The target is the acyl carrier protein from Burkholderiales: MTTTTLAGIRQAVIDSVQAIAPEADFAALDPRRPFREELDLDSFDFLNVLIELHARLGVEIPEADYARVGTLEALLAYLAARLDARSGP

The starting antibody Fv, numbered sequentially along each chain, is: VH: EVQLVESGGGVVQPGGSLRLSCVASGFTSSDDGINWVRQAPGKGLEWVAFVWLEGNEKYYAESVRGRFTISRDDSKNTVFLQMDSLRPEDTAIYYCAKQETYVKPDGVVYVMDHWGQGTLVTVSS VL: QSALTQPASVSGSPGQSITISCTGTSSDVGDLDYASWYRQHPGEAPKAIIFDVSKRPSGISNRFSGSKFGNTASLTISGLQAEDEADYYCAAIGPGYATLFGGGTKVTVL

In silico complex, binder last:
């Protein structure tokens, strides 16, 4: 059984986005706003980010779920649920 | 029990530098982070900087960007705030506070659930 | 820009209930879905009393409750006691993971 931390998931997201958009600035990102808009990613870039995440984490995000993973916070929560990672009180 | 102890405060002239330390013990999760929060005399709380306990991302308030640097030494469970080009407006009690992180179905929740007692920084001539 | 607005002061008599409001003044804080509240007694560090809108950390009296409606979060203190006299700050996460604090509300127990 593999334990995946929220920190590891967050790093995988950062690495996946930066593989597609190396200039992405996570230090200024609003984690509650659509990250495509915050990072100026088009729809093709978004799809490629999801492909990178699948390669790194083994999680495929179906198209029906794209609306649920549009912000960094929502994406992290979604991936954590799919990977059974947990944190909090 | 989580405990946070700040040190490194003192009196310094404008343009000077100080390095604050926050020594942390009793942590149970690497998914958390450390904030620096300051409070000028008689004023409210002002967030200053944040770093996750894992990863390399660092975050700063606009009022300190370019002058302050947050860093951590994992081998000593210590987070630092390097403060350069200090101004009288930086006079405050500086707290370090642990940010607890947990996940909900639709997002991530944060709370500063443990605070140190603060260290006083006075910038005056 | 200032993102969270609180009243400067609120007062009440022992045994009464009081409510402190916290209103988001820009879209950067959204509708306060994850608001938190901090109490600070004079000379002490702040202490979290509410997070995730309405949850209480361990050790916090059930006299403290939180709620939200739209972009306004509320902290209610029921059964007001002398030790409730303190400054209270709301908070939310904004751009760059900044914690945006309200200006604080001084609670006075008459």
């Amino acid at each position: 059984m593999t334990t995946t931390t929220l920190a590891g998931i967050r790093q995988a997201v950062i690495d996946s986005v930066q593989a597609i958009a190396p200039e992405a600035d996570f230090a200024a990102l609003d984690p509650r706003r659509p990250f495509r808009e915050e990072l100026d990613l088009d729809s093709f870039d978004f799809l490629n980010v999801l492909i990178e995440l699948h390669a790194r984490l083994g999680v495929e995000i179906p198209e029906a779920d794209y609306a649920r993973v549009g912000t960094l916070e929502a994406l992290l929560a979604y991936l954590a649920a799919r990977l059974d990672a947990r944190s909090g009180p | 029990e989580v405990q946070l102890v700040e040190s490194g405060g003192g009196v310094v002239q404008p343009g000077g530098s100080l390095r604050l330390s926050c020594v942390a013990s009793g942590f149970t999760s690497s998914d958390d982070g450390i904030n620096w929060v300051r409070q000028a005399p008689g004023k409210g709380l002002e967030w200053v900087a944040f770093v996750w306990l894992e990863g390399n991302e660092k975050y700063y308030a606009e009022s300190v960007r370019g002058r302050f640097t947050i860093s951590r030494d994992d081998s000593k469970n210590t987070v630092f705030l390097q403060m350069d080009s200090l101004r009288p407006e930086d006079t405050a009690i500086y707290y370090c506070a642990k940010q607890e992180t947990y996940v909900k179905p639709d997002g991530v929740v944060y709370v500063m659930d443990h605070w140190g007692q603060g260290t006083l920084v006075t910038v005056s001539s | 820009q200032s993102a969270l607005t609180q009243p400067a002061s609120v007062s009440g008599s022992p045994g009464q209930s009081i409510t402190i409001s916290c209103t988001g003044t820009s879209s950067d804080v959204g509708d306060l879905d994850y608001a938190s509240w901090y109490r600070q007694h004079p000379g002490e560090a702040p202490k979290a009393i509410i997070f995730d809108v309405s949850k209480r950390p361990s050790g916090i009296s059930n006299r403290f409750s939180g709620s939200k409606f739209g972009n306004t979060a509320s902290l209610t203190i029921s059964g007001l006691q002398a030790e409730d006299e303190a400054d209270y700050y709301c908070a939310a996460i904004g751009p760059g993971y900044a914690t945006l604090f309200g200006g604080g509300t001084k609670v006075t127990v008459l």

Nothing here is measured in a lab; all structures and outcomes are computed predictions.

What is the predicted binding consequence of VL Y97H? Decline. In the starting design, our template, Tyr97 in CDR-L3 rests against target Pro31 and Leu72. Histidine only grazes target Leu29 and Pro31, so its smaller, more polar ring probably covers this nonpolar patch less well.

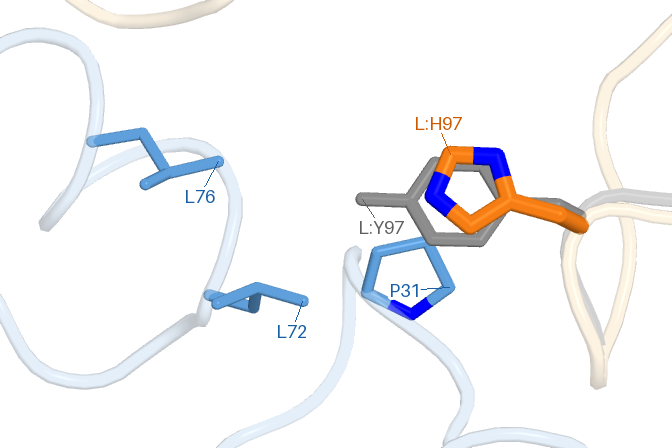
VL Y97H near target Pro31, Leu72 and Leu76, with the old side chain gray, the new one orange and target residues blue. These views use one predicted model apiece and draw its polar contacts as dashes; the text counts only contacts that most of the models share.

What's the verdict on VH T101Y and P105I with VL D33Q? Very unfavourable, with much weaker predicted binding. The original residues lightly touch target Leu6, Ala77 and Arg32, respectively. The variant has no reliable pose, so contacts cannot explain the loss.

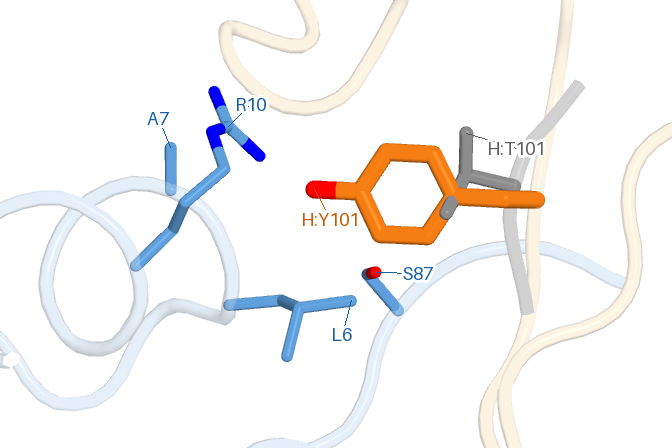
VH T101Y near target Leu6, Ala7 and Arg10.

Would a design with VH P105F, VH V108N and VL P95Y be expected to bind less well than the template? Yes, far less well. In CDR-H3, Pro105 brushes target Ala77, and Val108 brushes target Leu6, Glu73 and Leu76; VL Pro95 lies against target Asp30. No dependable pose emerges. Polar asparagine may suit those leucines poorly, but replacing the prolines could also reshape the loops.

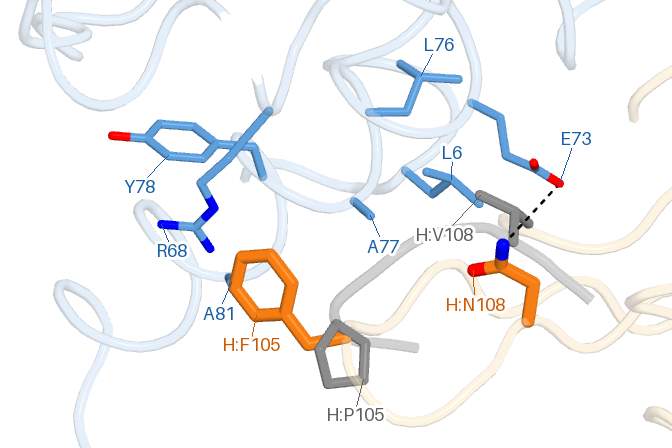
VH V108N and P105F near target Leu6, Glu73, Leu76 and Ala77.

What do VL D31Y, Y34E and G96L do to modelled binding? Decline. Position 34 in CDR-L1 gives up packing on target Arg32 and brings a negative charge near target Glu73, a likely repulsion. Leu96 meets target Ala28 but lacks glycine's backbone hydrogen bond to target Leu29, while Tyr31 merely skims target Arg32. Elsewhere, VH Val108 gains packing on target Leu6 and VL Tyr97 loses it on target Leu72.

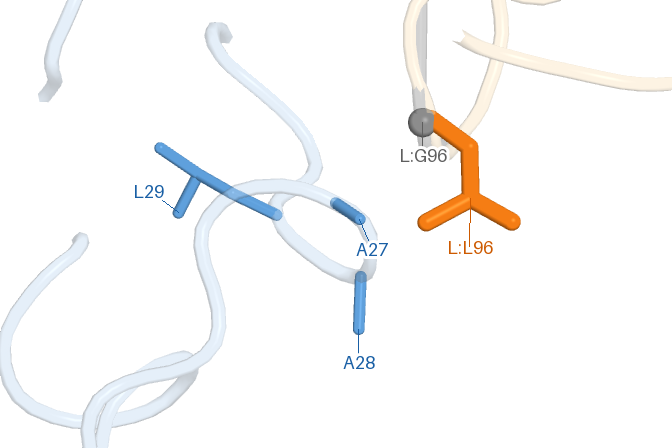
VL G96L beside target Ala27, Ala28 and Leu29.

What's the verdict on VH D31S with VL S27G and Y34F? Unfavourable, with weaker predicted binding. VH Asp31 in CDR-H1 packs against target Leu6 and hydrogen-bonds to the backbone of Leu6 and Ala7; the shorter serine hardly reaches Leu6. Both VL positions keep their contacts, making the lost bonds the likeliest, though unproven, cause.

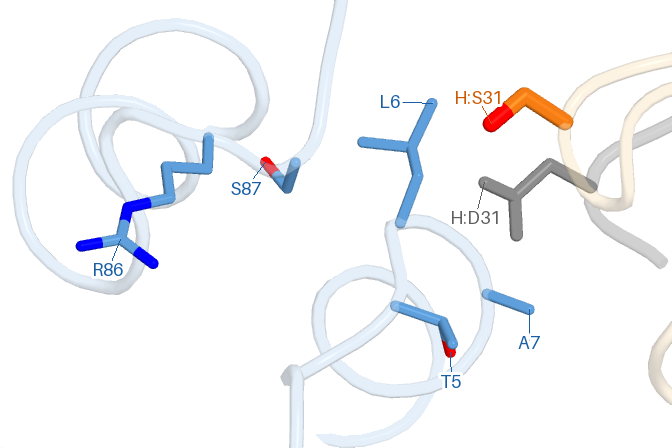
VH D31S beside target Thr5, Leu6 and Ala7.

Would VH Y59D, Y102A and Y110L be expected to weaken binding? Yes, greatly. Tyr59 in CDR-H2 leans on target Ala27, Tyr110 grazes target Glu73, and Tyr102 has no steady contact. Removing these rings may cost both packing and loop support, but the variant's placement is too uncertain to tell.

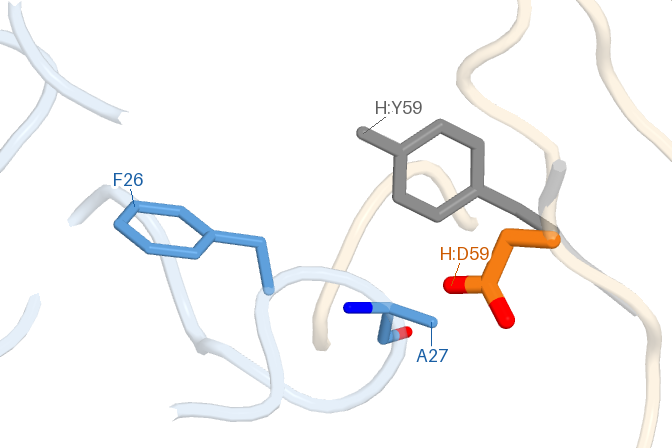
VH Y59D, overlaid on the template's pose, near target Phe26 and Ala27.

How does predicted binding respond to VH D31S with VL F51L and P95S? Decline. The mutations replace the aspartate that bonds to the target backbone, a framework residue without steady contact, and the proline on target Asp30. With no trustworthy pose, the cause stays open, although both designs carrying D31S fall behind.

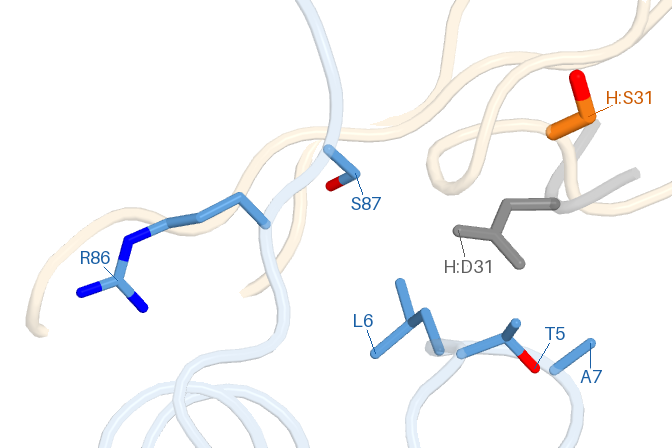
VH D31S near target Thr5, Leu6 and Ala7.

What's the verdict on VH T101I with VL I93L and G94D? Strongly unfavourable in the prediction. In the template, VH Thr101 skims target Leu6, while VL Ile93 and Gly94 skim the target loop around Pro31. The variant finds no reliable pose. Aspartate may restrict a backbone that needs glycine's freedom, but its effect is not isolated.

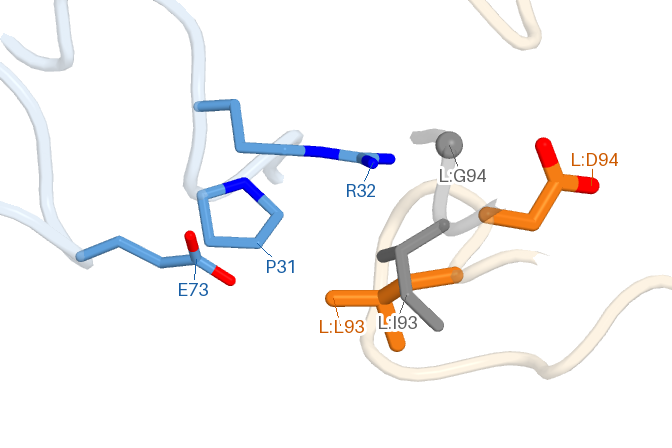
VL I93L and G94D near target Pro31, Arg32 and Glu73.

Would VH D31K and W52E with VL G94E be expected to bind less well than the template? Yes, much less well, and the pose is uncertain. Lysine cannot accept the backbone hydrogen bonds that Asp31 does, and glutamate lacks the broad ring that Trp52 lays against target Arg10. Either could matter, as could a new charge at VL 94, close to target Asp30.

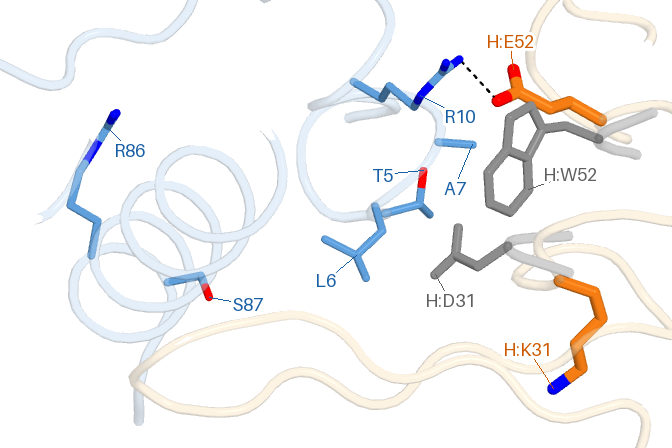
VH D31K and W52E near target Leu6, Ala7 and Arg10.

In a word or two, what is predicted for binding with VH E57H, VH Y102A and VL F51E? Steep decline. Only Glu57, in CDR-H2, has a steady contact, against target Ile14. The other mutations remove rings that may support the antibody's own structure, but without a credible pose this remains conjecture.

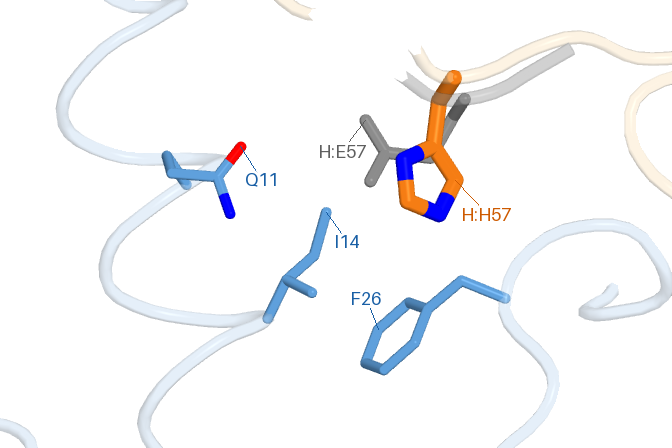
VH E57H, overlaid on the template's pose, near target Gln11, Ile14 and Phe26.

What's the verdict on VH G107R with VL I93L and P95A? Very favourable: predicted binding improves greatly, and this design becomes the template. Arg107 packs against target Glu73, which glycine only brushed, and their opposite charges plausibly help. Leu93 settles onto target Pro31 and Arg32, its backbone hydrogen-bonding to Arg32, while Ala95 keeps the contact with target Asp30. VH Val108 now packs on target Leu6 and Leu76 and forms a backbone hydrogen bond with Glu73. The gain belongs to the combination.

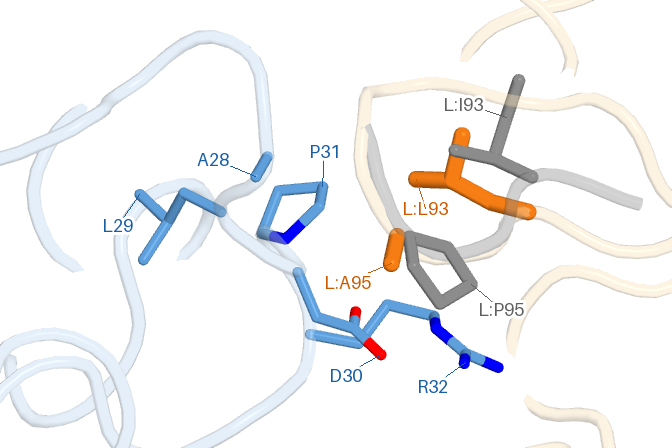
VL P95A and I93L along target Ala28 to Arg32.

Would VH E54G be expected to bind less well than the template? No, it would bind better, and it is carried forward. Glu54 in CDR-H2 lies against target Ala7, which glycine barely reaches, and VH Tyr110 gains a hydrogen bond to target Arg10. Removing a charged side chain from a nonpolar contact may let the loops seat better.

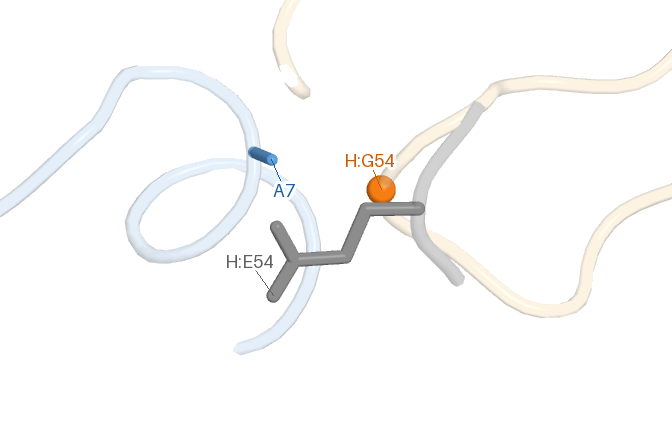
VH E54G beside target Ala7.

What is the modelled binding consequence of VH R107S? Decline. Serine only grazes target Glu73 and Ala77, and VH Val108 loses its backbone bond to Glu73, although VL Tyr97 picks up packing on target Leu72. This lone mutation suggests that arginine's reach, and perhaps its charge, holds CDR-H3 against the helix.

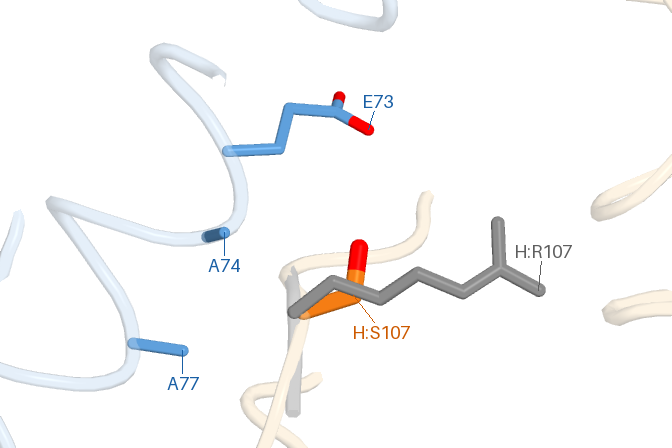
VH R107S near target Glu73, Ala74 and Ala77.

What's the verdict on VH E100G and Y110F with VL P57L? Favourable: predicted binding improves, and all three enter the template. Phe110 keeps tyrosine's packing on target Glu73 but loses its hydrogen bonds to target Arg10 and Glu73. Neither of the other positions has a steady contact before or after, so these contacts do not explain the gain.

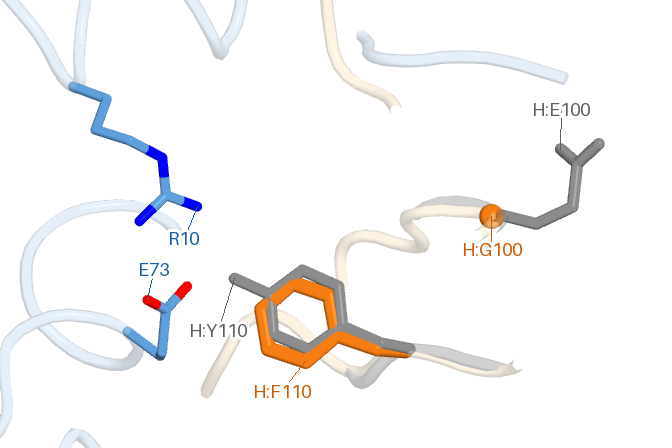
VH Y110F and E100G with target Arg10 and Glu73.

Would VH F110Y with VL G94D and Y97F be expected to bind less well than the template? Yes, far less well. Tyr110 regains its hydrogen bonds, and Asp94 forms a salt bridge with target Arg32. However, VL Tyr97 bonds to target Arg10 and Glu73 in this template, and phenylalanine, lacking the hydroxyl, retains only the packing on Pro31. VH Val103 and Val108 also lose packing on target Leu6 and Glu73, respectively, and VL Asp28 loses its backbone bond to Arg32. The losses apparently outweigh the gains.

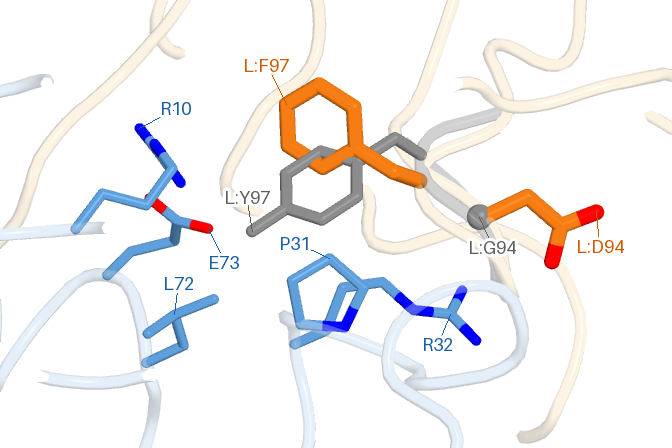
VL Y97F and G94D near target Arg10, Pro31, Arg32 and Glu73.

What happens to predicted binding with VH Y59Q, R107K and F110Y? Decline. Gln59 trades ring packing on target Ala27 for a hydrogen bond to its backbone. Lys107 and Tyr110 both keep packing on target Glu73, and Tyr110 adds a hydrogen bond. VL Tyr34 also reaches Glu73, but VH Val103 slips off target Leu6. Lost nonpolar packing may be responsible, though no mutation is isolated.

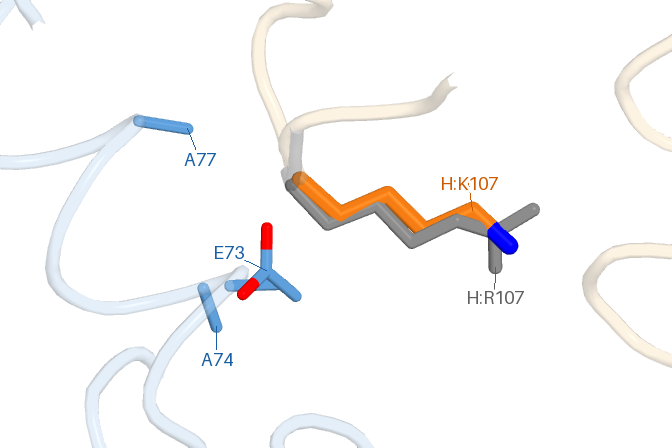
VH R107K near target Glu73, Ala74 and Ala77.

What's the verdict on VH S29Y and Y102L with VL G96K? Very unfavourable, with much weaker predicted binding and no dependable pose. Neither VH position has a steady contact in the template, whereas Gly96 bonds backbone to backbone with target Leu29. Lysine may disturb that close approach, as leucine seems to, but the other mutations could contribute.

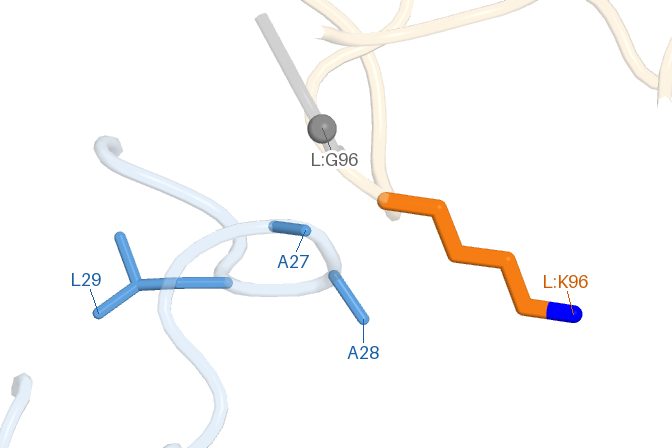
VL G96K, overlaid on the template's pose, near target Ala27, Ala28 and Leu29.

The best design carries VH E54G, E100G, G107R and Y110F with VL P57L, I93L and P95A. It has a confidently modelled interface and is predicted to bind far better than the start: VH: EVQLVESGGGVVQPGGSLRLSCVASGFTSSDDGINWVRQAPGKGLEWVAFVWLGGNEKYYAESVRGRFTISRDDSKNTVFLQMDSLRPEDTAIYYCAKQGTYVKPDRVVFVMDHWGQGTLVTVSS VL: QSALTQPASVSGSPGQSITISCTGTSSDVGDLDYASWYRQHPGEAPKAIIFDVSKRLSGISNRFSGSKFGNTASLTISGLQAEDEADYYCAALGAGYATLFGGGTKVTVL

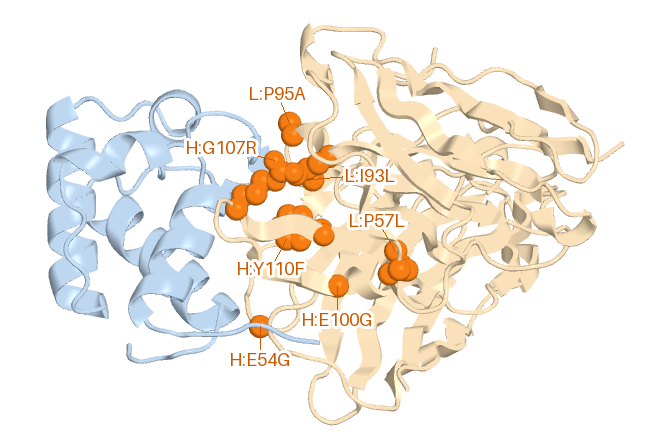
The final complex, with the target pale blue, the binder pale orange and side chains that differ from the start as orange spheres.

What, then, does this target want? Around target Leu6, Glu73, Leu76 and Ala77, the predictions favour close CDR-H3 packing: nonpolar valines at VH 103 and 108, a long arginine at 107 and a ring at 110. They favour VH Asp31 accepting hydrogen bonds from the backbone of target Leu6 and Ala7, and glycine over glutamate at VH 54. VH Trp52, Glu57 and Tyr59 cover target Arg10, Ile14 and Ala27.

Along the target loop from Leu29 to Arg32, the favoured design combines backbone hydrogen bonds from VL Asp28, Val29, Leu93 and Gly96 with packing from Tyr34, Leu93 and Ala95. VL 97 suits tyrosine, whose ring covers target Pro31 while its hydroxyl can reach Arg10 and Glu73.

The predictions discourage histidine at VL 97 and serine at VH 107. With less certainty, since these come only in combinations, they discourage a negative charge near target Glu73, side chains on VL Gly94 or Gly96, and replacing VH Asp31 or Tyr102. An added hydrogen bond or salt bridge does not by itself assure better predicted binding.